# A nanobody against a cupin domain

The target was a cupin type-2 domain-containing protein from an unclassified member of the Acidobacteriota, and the sequence used may be just one domain of it.

Target sequence: MRIVNRWTLGVTFAVGLAVTALATPGSGVVSNVISRATLSDGVNLKFKNRFTDFEVKLQIKGPADFISQQVTLAPGGMSGWHSHSGPALVSVVSGTATFYQGDDPSCSPTVVTAGNVFVEQGEDVHIARNEAMTDLVLKVLYITPVGAAQRVDEPSPGNCPF

The binding site was built mostly from loops, with a few strand residues alongside, and it was rich in acidic side chains and prolines. The binder was a nanobody of 122 residues, numbered here straight along the chain with no antibody scheme.

Starting nanobody: QVQLVESGGGLVQAGGSLRLSCAASGSISSLGSVGWYRQAPGKQRELVAVIYSKGGTRYADSVEGRSTISSDNAKNTVYLQLSSLKPEDTAVYYCNARLPGPRPGYISEEYWGQGTQVTVSS

A model of the two together, with the target as the first chain:
Amino acid sequence: MRIVNRWTLGVTFAVGLAVTALATPGSGVVSNVISRATLSDGVNLKFKNRFTDFEVKLQIKGPADFISQQVTLAPGGMSGWHSHSGPALVSVVSGTATFYQGDDPSCSPTVVTAGNVFVEQGEDVHIARNEAMTDLVLKVLYITPVGAAQRVDEPSPGNCPF
Amino acid sequence: QVQLVESGGGLVQAGGSLRLSCAASGSISSLGSVGWYRQAPGKQRELVAVIYSKGGTRYADSVEGRSTISSDNAKNTVYLQLSSLKPEDTAVYYCNARLPGPRPGYISEEYWGQGTQVTVSS
Repeated sequence: MRIVNRWTLGVTFAVGLAVTALATPGSGVVSNVISRATLSDGVNLKFKNRFTDFEVKLQIKGPADFISQQVTLAPGGMSGWHSHSGPALVSVVSGTATFYQGDDPSCSPTVVTAGNVFVEQGEDVHIARNEAMTDLVLKVLYITPVGAAQRVDEPSPGNCPF
Repeated sequence: QVQLVESGGGLVQAGGSLRLSCAASGSISSLGSVGWYRQAPGKQRELVAVIYSKGGTRYADSVEGRSTISSDNAKNTVYLQLSSLKPEDTAVYYCNARLPGPRPGYISEEYWGQGTQVTVSS
């Protein structure tokens, strides 16, 4: 029984596995930071509307930066896989955003249309895509540690074909 | 619902290697990700490595090139191989699992092991 072919195939593997750490760049995307402002002492805000069930609680312990950014994705554009060092409020100004989560093995889309907000928890690896035929315009508010970047580029989690 | 049990910690000399194991009570192929975190005394818990259910990996900068995370789905076990260990790697290492969750904004469930101590002597 000759198994020489099995040994040669088993040895000649591409040790190029080292590229699994490469960040996933965006494409068809333009980002413009509008502002970065520092909340120096944190906040502990509680508001209850007297006439409705509307209530807001906001607690930030210690200093934080508030970063306002516009992100525009051309048709077929994508943000690249990334995470944030804090939460983000993503307003869809025009077009349709499609979000995917790295920890979702089914690669299920979450679709957010104009006039709606998508809330990102932070630290999760995710991607935004424009799968529609018109420009996608996002206005994003990030809350981050002081001086932190609002975006951390990440390698592909491997759960989606992109 | 998922129970995680770490093993493989211990005392090792600087420059040495260890393999940490995280055994899950259920199928790891149904999880979104499994990761390793560590906490040194007086410090915050920090990411070490994550493996996603489809095989993508993520590493902290401090262990890049010195660590490999892998899974054995048949044994429902995730491994963290650490090499070229430094005294700064001394910490309790925790296994973490996250279920896939709906958006916006929340992972629906995550689970932590009890931790395994790694001590690197100089």

Every structure and every change in binding described here came from a computer model's assessment of predicted interfaces, and none was measured.

Three stretches of the target mattered most for finding one's way around: Gln101 to Pro105, Phe118 to Val125, and Glu154 to Asn159. In the starting model, the nanobody's CDR2 bridged all three. Its Tyr52 lay against the target's Gly102, Asp103 and Pro157, its Lys54 against Pro105, Gly158 and Asn159, and its Arg58 formed a salt bridge with Glu154. From CDR3, Arg98 paired with the target's Asp124, Pro100 rested on Pro105, and Arg103 and Pro104 leaned on Phe118.

Each mutant was made from the best design so far and compared with it. Replacements always refer to nanobody residues.

## The rim of the interface

The first mutant combined Thr57 to Ile in CDR2 with Tyr106 to Asn in CDR3, and it was predicted to be harmful. Thr57 had only grazed the target's Pro155, and Tyr106 its Gln121, yet the mutant could not be placed on the target with confidence. Such light contacts did not explain the loss, and neither replacement could be blamed alone. The starting design stayed.

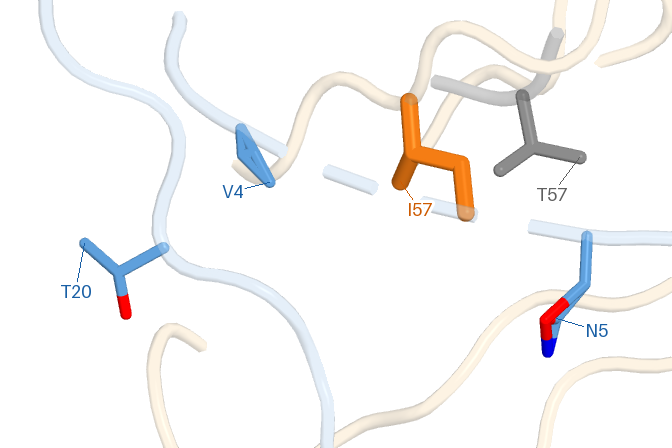
Thr57 to Ile, with the old side chain in gray, the new one in orange, and the target's Val4, Asn5 and Thr20 in blue. The close-ups each come from a single predicted structure, whose polar contacts are dashed; only those that persist from model to model count as bonds in the text.

Ser33 to Asn in CDR1, together with Gly105 to His in CDR3, was also predicted to be harmful. Ser33 had brushed the target's Asp103, and Gly105 had brushed Glu120 and Gln121. No reliable binding arrangement emerged afterward. Both replacements added bulk, so crowding was one possible cause, and the pair was dropped.

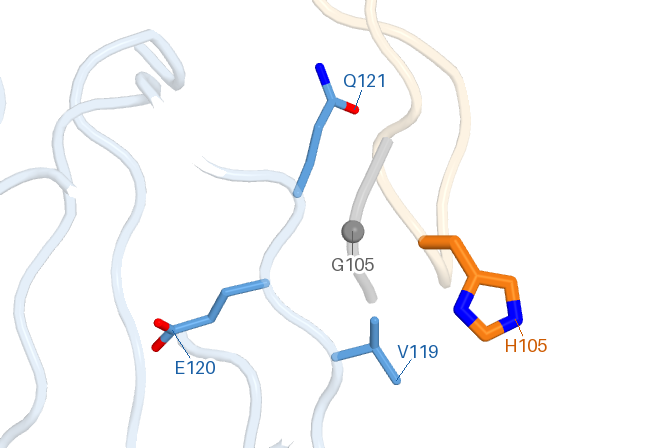
Gly105 to His near the target's Val119, Glu120 and Gln121, with the two designs superimposed.

## CDR3 and the loop around Asp124

Ile107 to Leu, on its own, was predicted to be helpful. Isoleucine had packed against the target's Asp124, whereas leucine reached both Glu123 and Asp124. The backbone of the nanobody's Gly105 also gained a hydrogen bond to Asp124, while Arg98 lost its salt bridge to that residue.

The two side chains are the same size, but leucine branches one carbon farther from the backbone. That shape probably let it lie more comfortably along the target loop, since even acidic residues offer carbon atoms to pack against. This mutant became the best design so far.

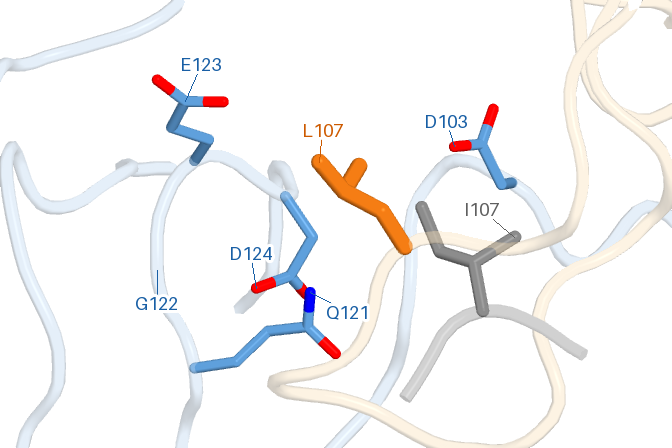
Ile107 to Leu beside the target's Gln121, Gly122, Glu123 and Asp124.

Changing the same position again, Leu107 to Gln, was predicted to be harmful. Glutamine traded the packing on Glu123 and Asp124 for a hydrogen bond to the target's Gln121, and the nanobody shifted. Its Ser108 gained hydrogen bonds to Gln121, and its Arg58 gained one to the backbone of Glu123. However, its Ser33 lost a hydrogen bond to Asp103, its Arg103 lost a backbone bond to Gln101, and its Pro104 came off the target's Phe99. The new polar contacts apparently did not repay what was given up, so leucine was kept.

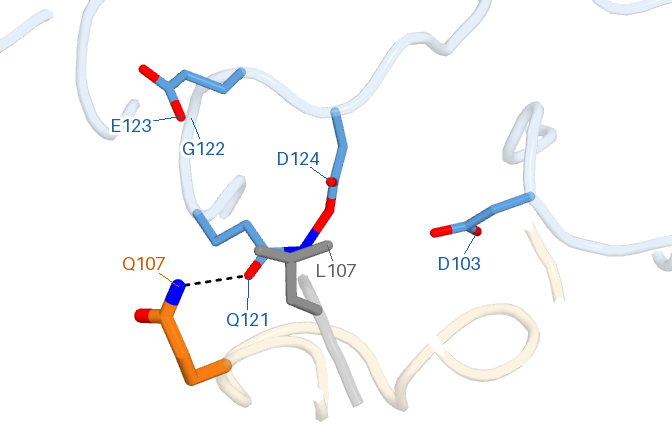
Leu107 to Gln among the target's Asp103 and Gln121 to Asp124.

For Gly101 to Leu paired with Leu107 to Tyr, the prediction was very harmful. Gly101 had made a backbone-to-backbone hydrogen bond with the target's Asp103, and Leu107 had covered Glu123 and Asp124. With larger residues at both points, the model found no convincing complex. Either might have fitted poorly, and neither was retained.

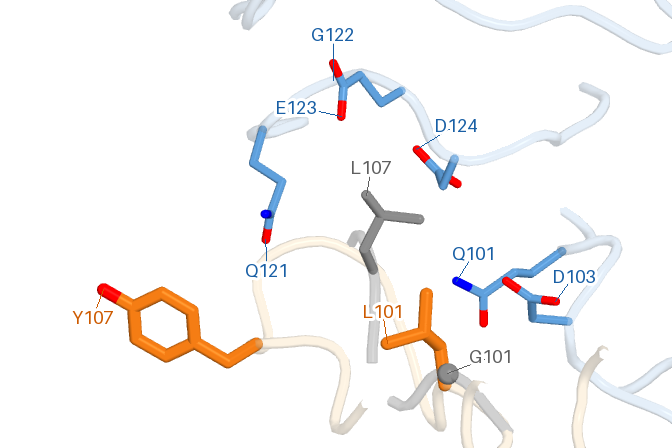
Leu107 to Tyr and Gly101 to Leu near the target's Gln101, Asp103 and Gln121 to Asp124, with the designs superimposed.

## Around the target's Gln101 to Pro105

Ser53 to Met in CDR2, combined with Tyr106 to Asn, was predicted to be very harmful. Ser53 had barely reached the target's Pro105. Tyr106, in the best design so far, packed against Val119 and Gln121 and made a backbone hydrogen bond to Gln101. The mutant had no dependable placement. Asparagine could hardly cover the same surface as an aromatic ring, but the long methionine might have contributed too. Both were set aside.

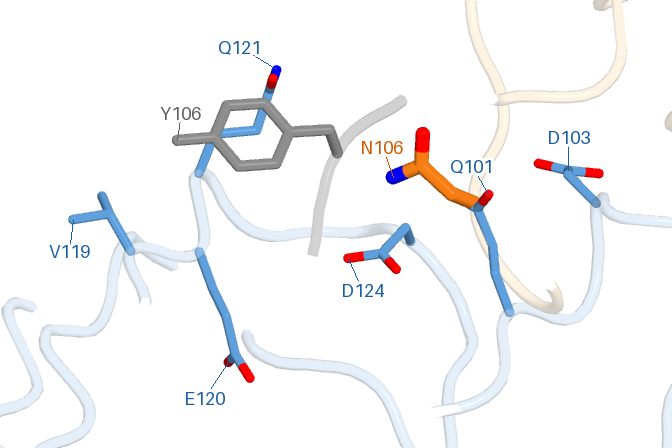
Tyr106 to Asn near the target's Gln101, Val119 and Gln121, with the designs superimposed.

Gly32 to Asn in CDR1 with Tyr52 to Thr in CDR2 likewise came out as very harmful in the prediction. Gly32 had just touched the target's Asp103, while Tyr52 had rested on Gly102 and Pro157. Glycine and proline offer good surfaces for a flat ring, which a short threonine would struggle to span. That could explain why the binding arrangement became uncertain, although the replacement at position 32 could not be excluded. The design stayed as it was.

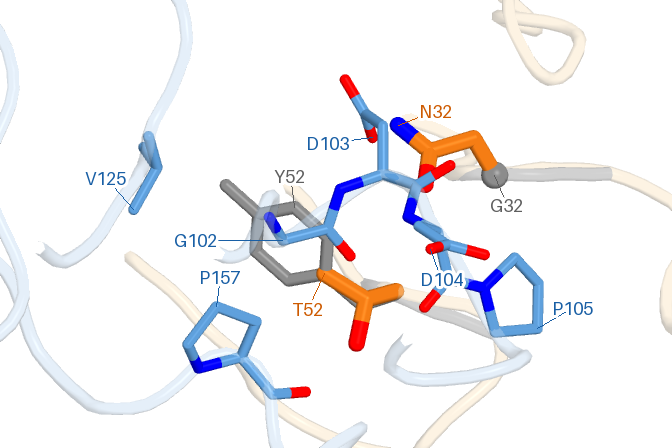
Tyr52 to Thr and Gly32 to Asn near the target's Gly102, Asp103 and Pro157, with the designs superimposed.

Leu31 to Phe in CDR1 and Pro102 to Asp in CDR3 were together predicted to be helpful. Leu31 had skimmed the target's Pro105, and phenylalanine made no consistent contact at all. Pro102 had skimmed Gln101, and aspartate now bonded to it through the backbone. The nanobody's Tyr52 also extended its packing to Asp103.

Unlike proline, aspartate has a backbone NH and can adopt a wider range of backbone angles, so the gain may have come from the way the loop settled. The two replacements were not separated, and both went into the best design so far.

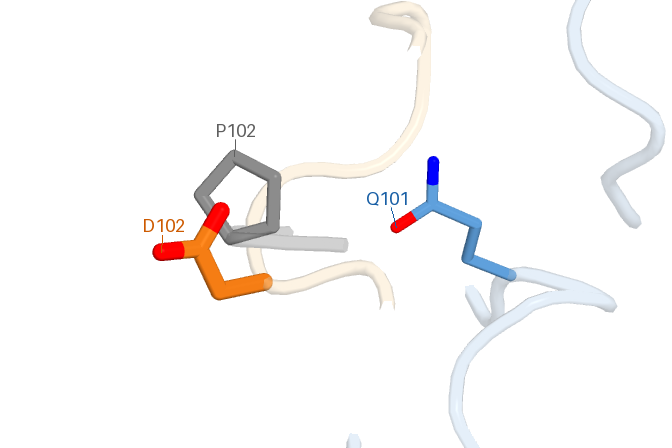
Pro102 to Asp beside the target's Gln101, with the designs superimposed.

A single replacement, Ser53 to Asp, was predicted to be very harmful. Serine had made only glancing contact with the target's Pro105, but with aspartate no trustworthy complex was modelled. Limited room would fit both this result and the earlier one with methionine. Aspartate also brought a negative charge near the target's Asp103 and Asp104, which may have added repulsion. Serine stayed.

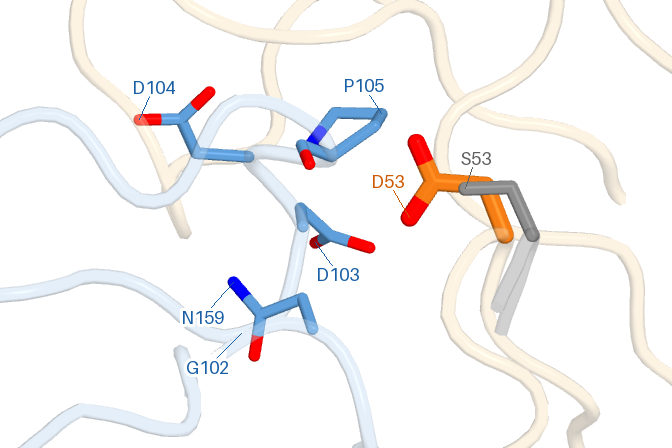
Ser53 to Asp near the target's Asp103, Asp104, Pro105 and Asn159, with the designs superimposed.

## The middle of CDR3

Tyr106 to Ser, made alone, was predicted to be very harmful. Serine preserved the backbone hydrogen bond to the target's Gln101 but lost the packing on Val119 and Gln121. Elsewhere, the nanobody's Leu107 slipped off Glu123 and its Ser33 lost the bond to Asp103. New hydrogen bonds from its Arg58 to Glu123 and its Gly101 to Asp103 did not compensate. The ring seemed to matter both as a contact surface and as a support for its neighbour, which agreed with the two mutants carrying asparagine here. Tyrosine was retained.

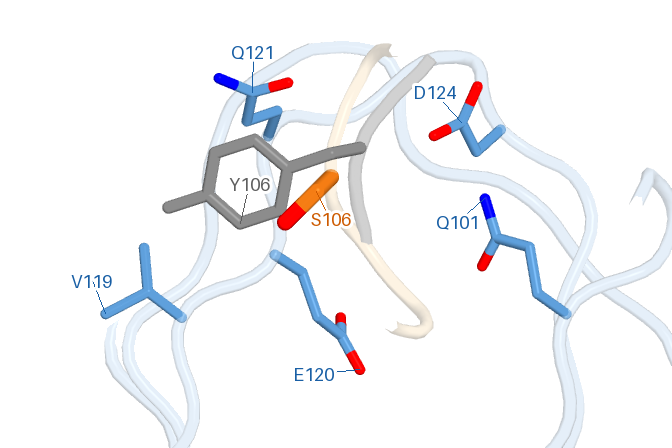
Tyr106 to Ser beside the target's Gln101, Val119 and Gln121.

The model also judged Arg103 to Ala very harmful. Arginine had made a backbone hydrogen bond to the target's Gln101, which alanine scarcely touched. The nanobody's Ser33 again lost its bond to Asp103, while its Gly101 gained one. Because alanine has the same backbone atoms, the contacts explained little. Arginine may have helped shape the loop or offset the site's negative charge, and it was kept.

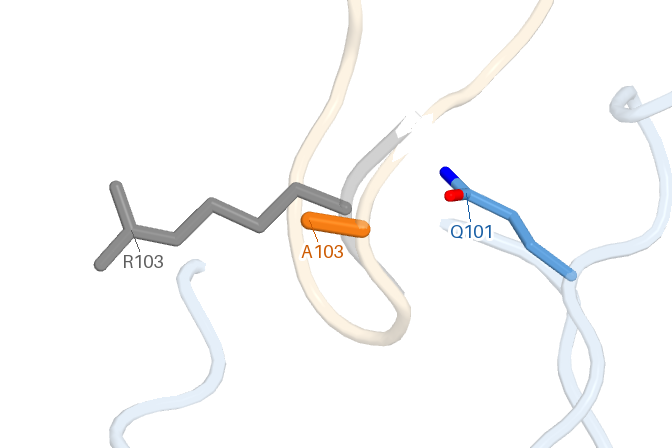
Arg103 to Ala beside the target's Gln101.

Pro100 to Gln with Gly101 to Leu was predicted to be very harmful as well. Pro100 had packed on the target's Pro105, and Gly101 had bonded to the backbone of Asp103. Afterward the nanobody had no well-defined position. Losing a rigid proline could have loosened the loop, and leucine at 101 had now appeared in two harmful pairs, though never alone. Neither replacement was carried forward.

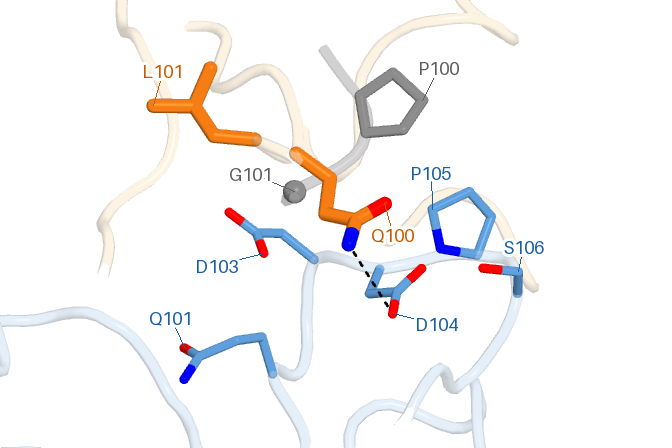
Pro100 to Gln and Gly101 to Leu near the target's Gln101, Asp103, Asp104 and Pro105.

## Across CDR2 and CDR3

Tyr52 to Phe together with Tyr106 to Phe was predicted to be very harmful. Tyr52 had covered the target's Gly102, Asp103 and Pro157, while Tyr106 had covered Val119 and Gln121 and bonded to Gln101 through its backbone. Only two hydroxyl groups were removed, yet the model no longer settled on a complex. Ring packing and a backbone bond should both be open to phenylalanine, so these contacts did not account for the result. Both tyrosines stayed.

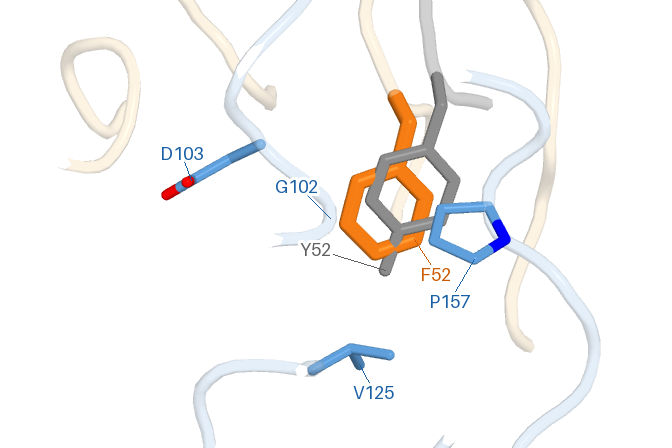
Tyr52 to Phe near the target's Gly102, Asp103, Val125 and Pro157.

Gly101 to Pro with Asp102 to Arg was predicted to be helpful. Proline exchanged glycine's backbone hydrogen bond with the target's Asp103 for packing against Gln101, Asp103 and Asp104. Arginine lost aspartate's backbone bond to Gln101 and held no lasting contact.

The rest of CDR3 adjusted. Its Gly105 gained a backbone hydrogen bond to the target's Gln101, and its Leu107 gained both a backbone bond and packing with Gln121. Its Arg103 lost the bond to Gln101, and its Pro104 left Phe99 and Gln101. A compact proline may have stiffened the loop in a useful shape, and swapping a negative charge for a positive one may have suited the acidic surface. The credit belonged to the pair, which entered the best design so far.

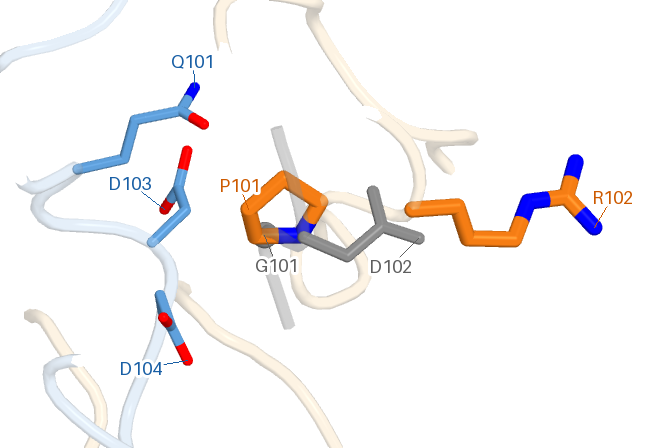
Gly101 to Pro and Asp102 to Arg beside the target's Gln101, Asp103 and Asp104.

Arg58 to Thr combined with Leu107 to Thr gave a very harmful prediction. Arg58 had packed on the target's Val125 and Glu154 and formed a salt bridge with the latter. Leu107 had lain along Gln121, Glu123 and Asp124. Threonine has neither arginine's charge nor leucine's reach, so two anchors were probably weakened at once, and no credible complex remained. The pair was discarded.

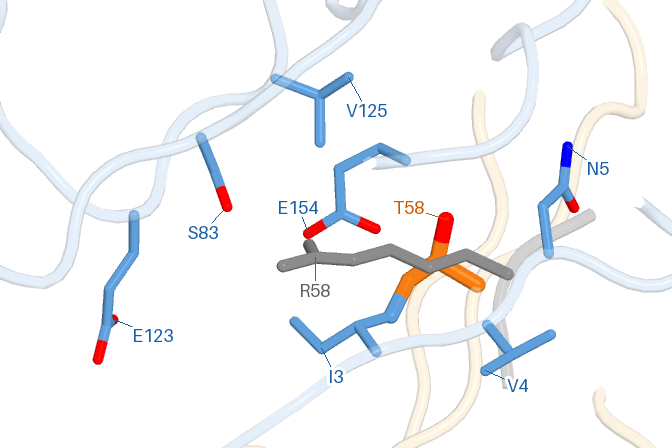
Arg58 to Thr, drawn with target residues including Glu123, Val125 and Glu154.

## The whole interface

The best design overall was the mutant that introduced Pro101 and Arg102. It differed from the start by Leu31 to Phe, Gly101 to Pro, Pro102 to Arg and Ile107 to Leu. Its interface was modelled with confidence, and it was predicted to bind far better than the starting nanobody.

Final nanobody: QVQLVESGGGLVQAGGSLRLSCAASGSISSFGSVGWYRQAPGKQRELVAVIYSKGGTRYADSVEGRSTISSDNAKNTVYLQLSSLKPEDTAVYYCNARLPPRRPGYLSEEYWGQGTQVTVSS

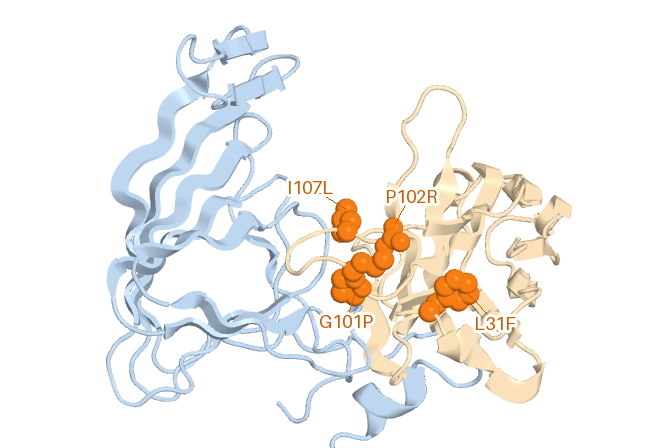
The final complex, with the target in pale blue, the nanobody in pale orange, and side chains that differ from the start as orange spheres.

On the CDR2 side, the predictions favored keeping Tyr52 across the target's Gly102, Asp103, Val125 and Pro157, and a long, positive Arg58 against Glu154, although both were changed only in pairs. The nanobody's Lys54 and Gly56 held the target's Pro157 to Asn159 and were never varied. Small serines suited position 53 and, less certainly, position 33 in CDR1, which bonded to Asp103.

In CDR3, they favored compact prolines at 100 and 101 against the target's Gln101 to Pro105, with Pro104 on Thr110 and Phe118. The backbone from Gly105 to Leu107 supplied hydrogen bonds to Gln101 and Gln121. The clearest side-chain preferences were tyrosine at 106 over Val119 and Gln121, leucine at 107 along Glu123 and Asp124, and arginine over alanine at 103. Phe31 and Arg102 made no steady contacts, and their separate value remained unknown.

The predictions argued against aspartate at 53, a small residue at 103 or 106, and a polar glutamine at 107. With less certainty, they also disfavored leucine at 101 and removing both tyrosine hydroxyls. Overall, the model preferred close packing and backbone hydrogen bonds on these loops, and new hydrogen bonds did not rescue the mutants that gave up packing at 106 or 107.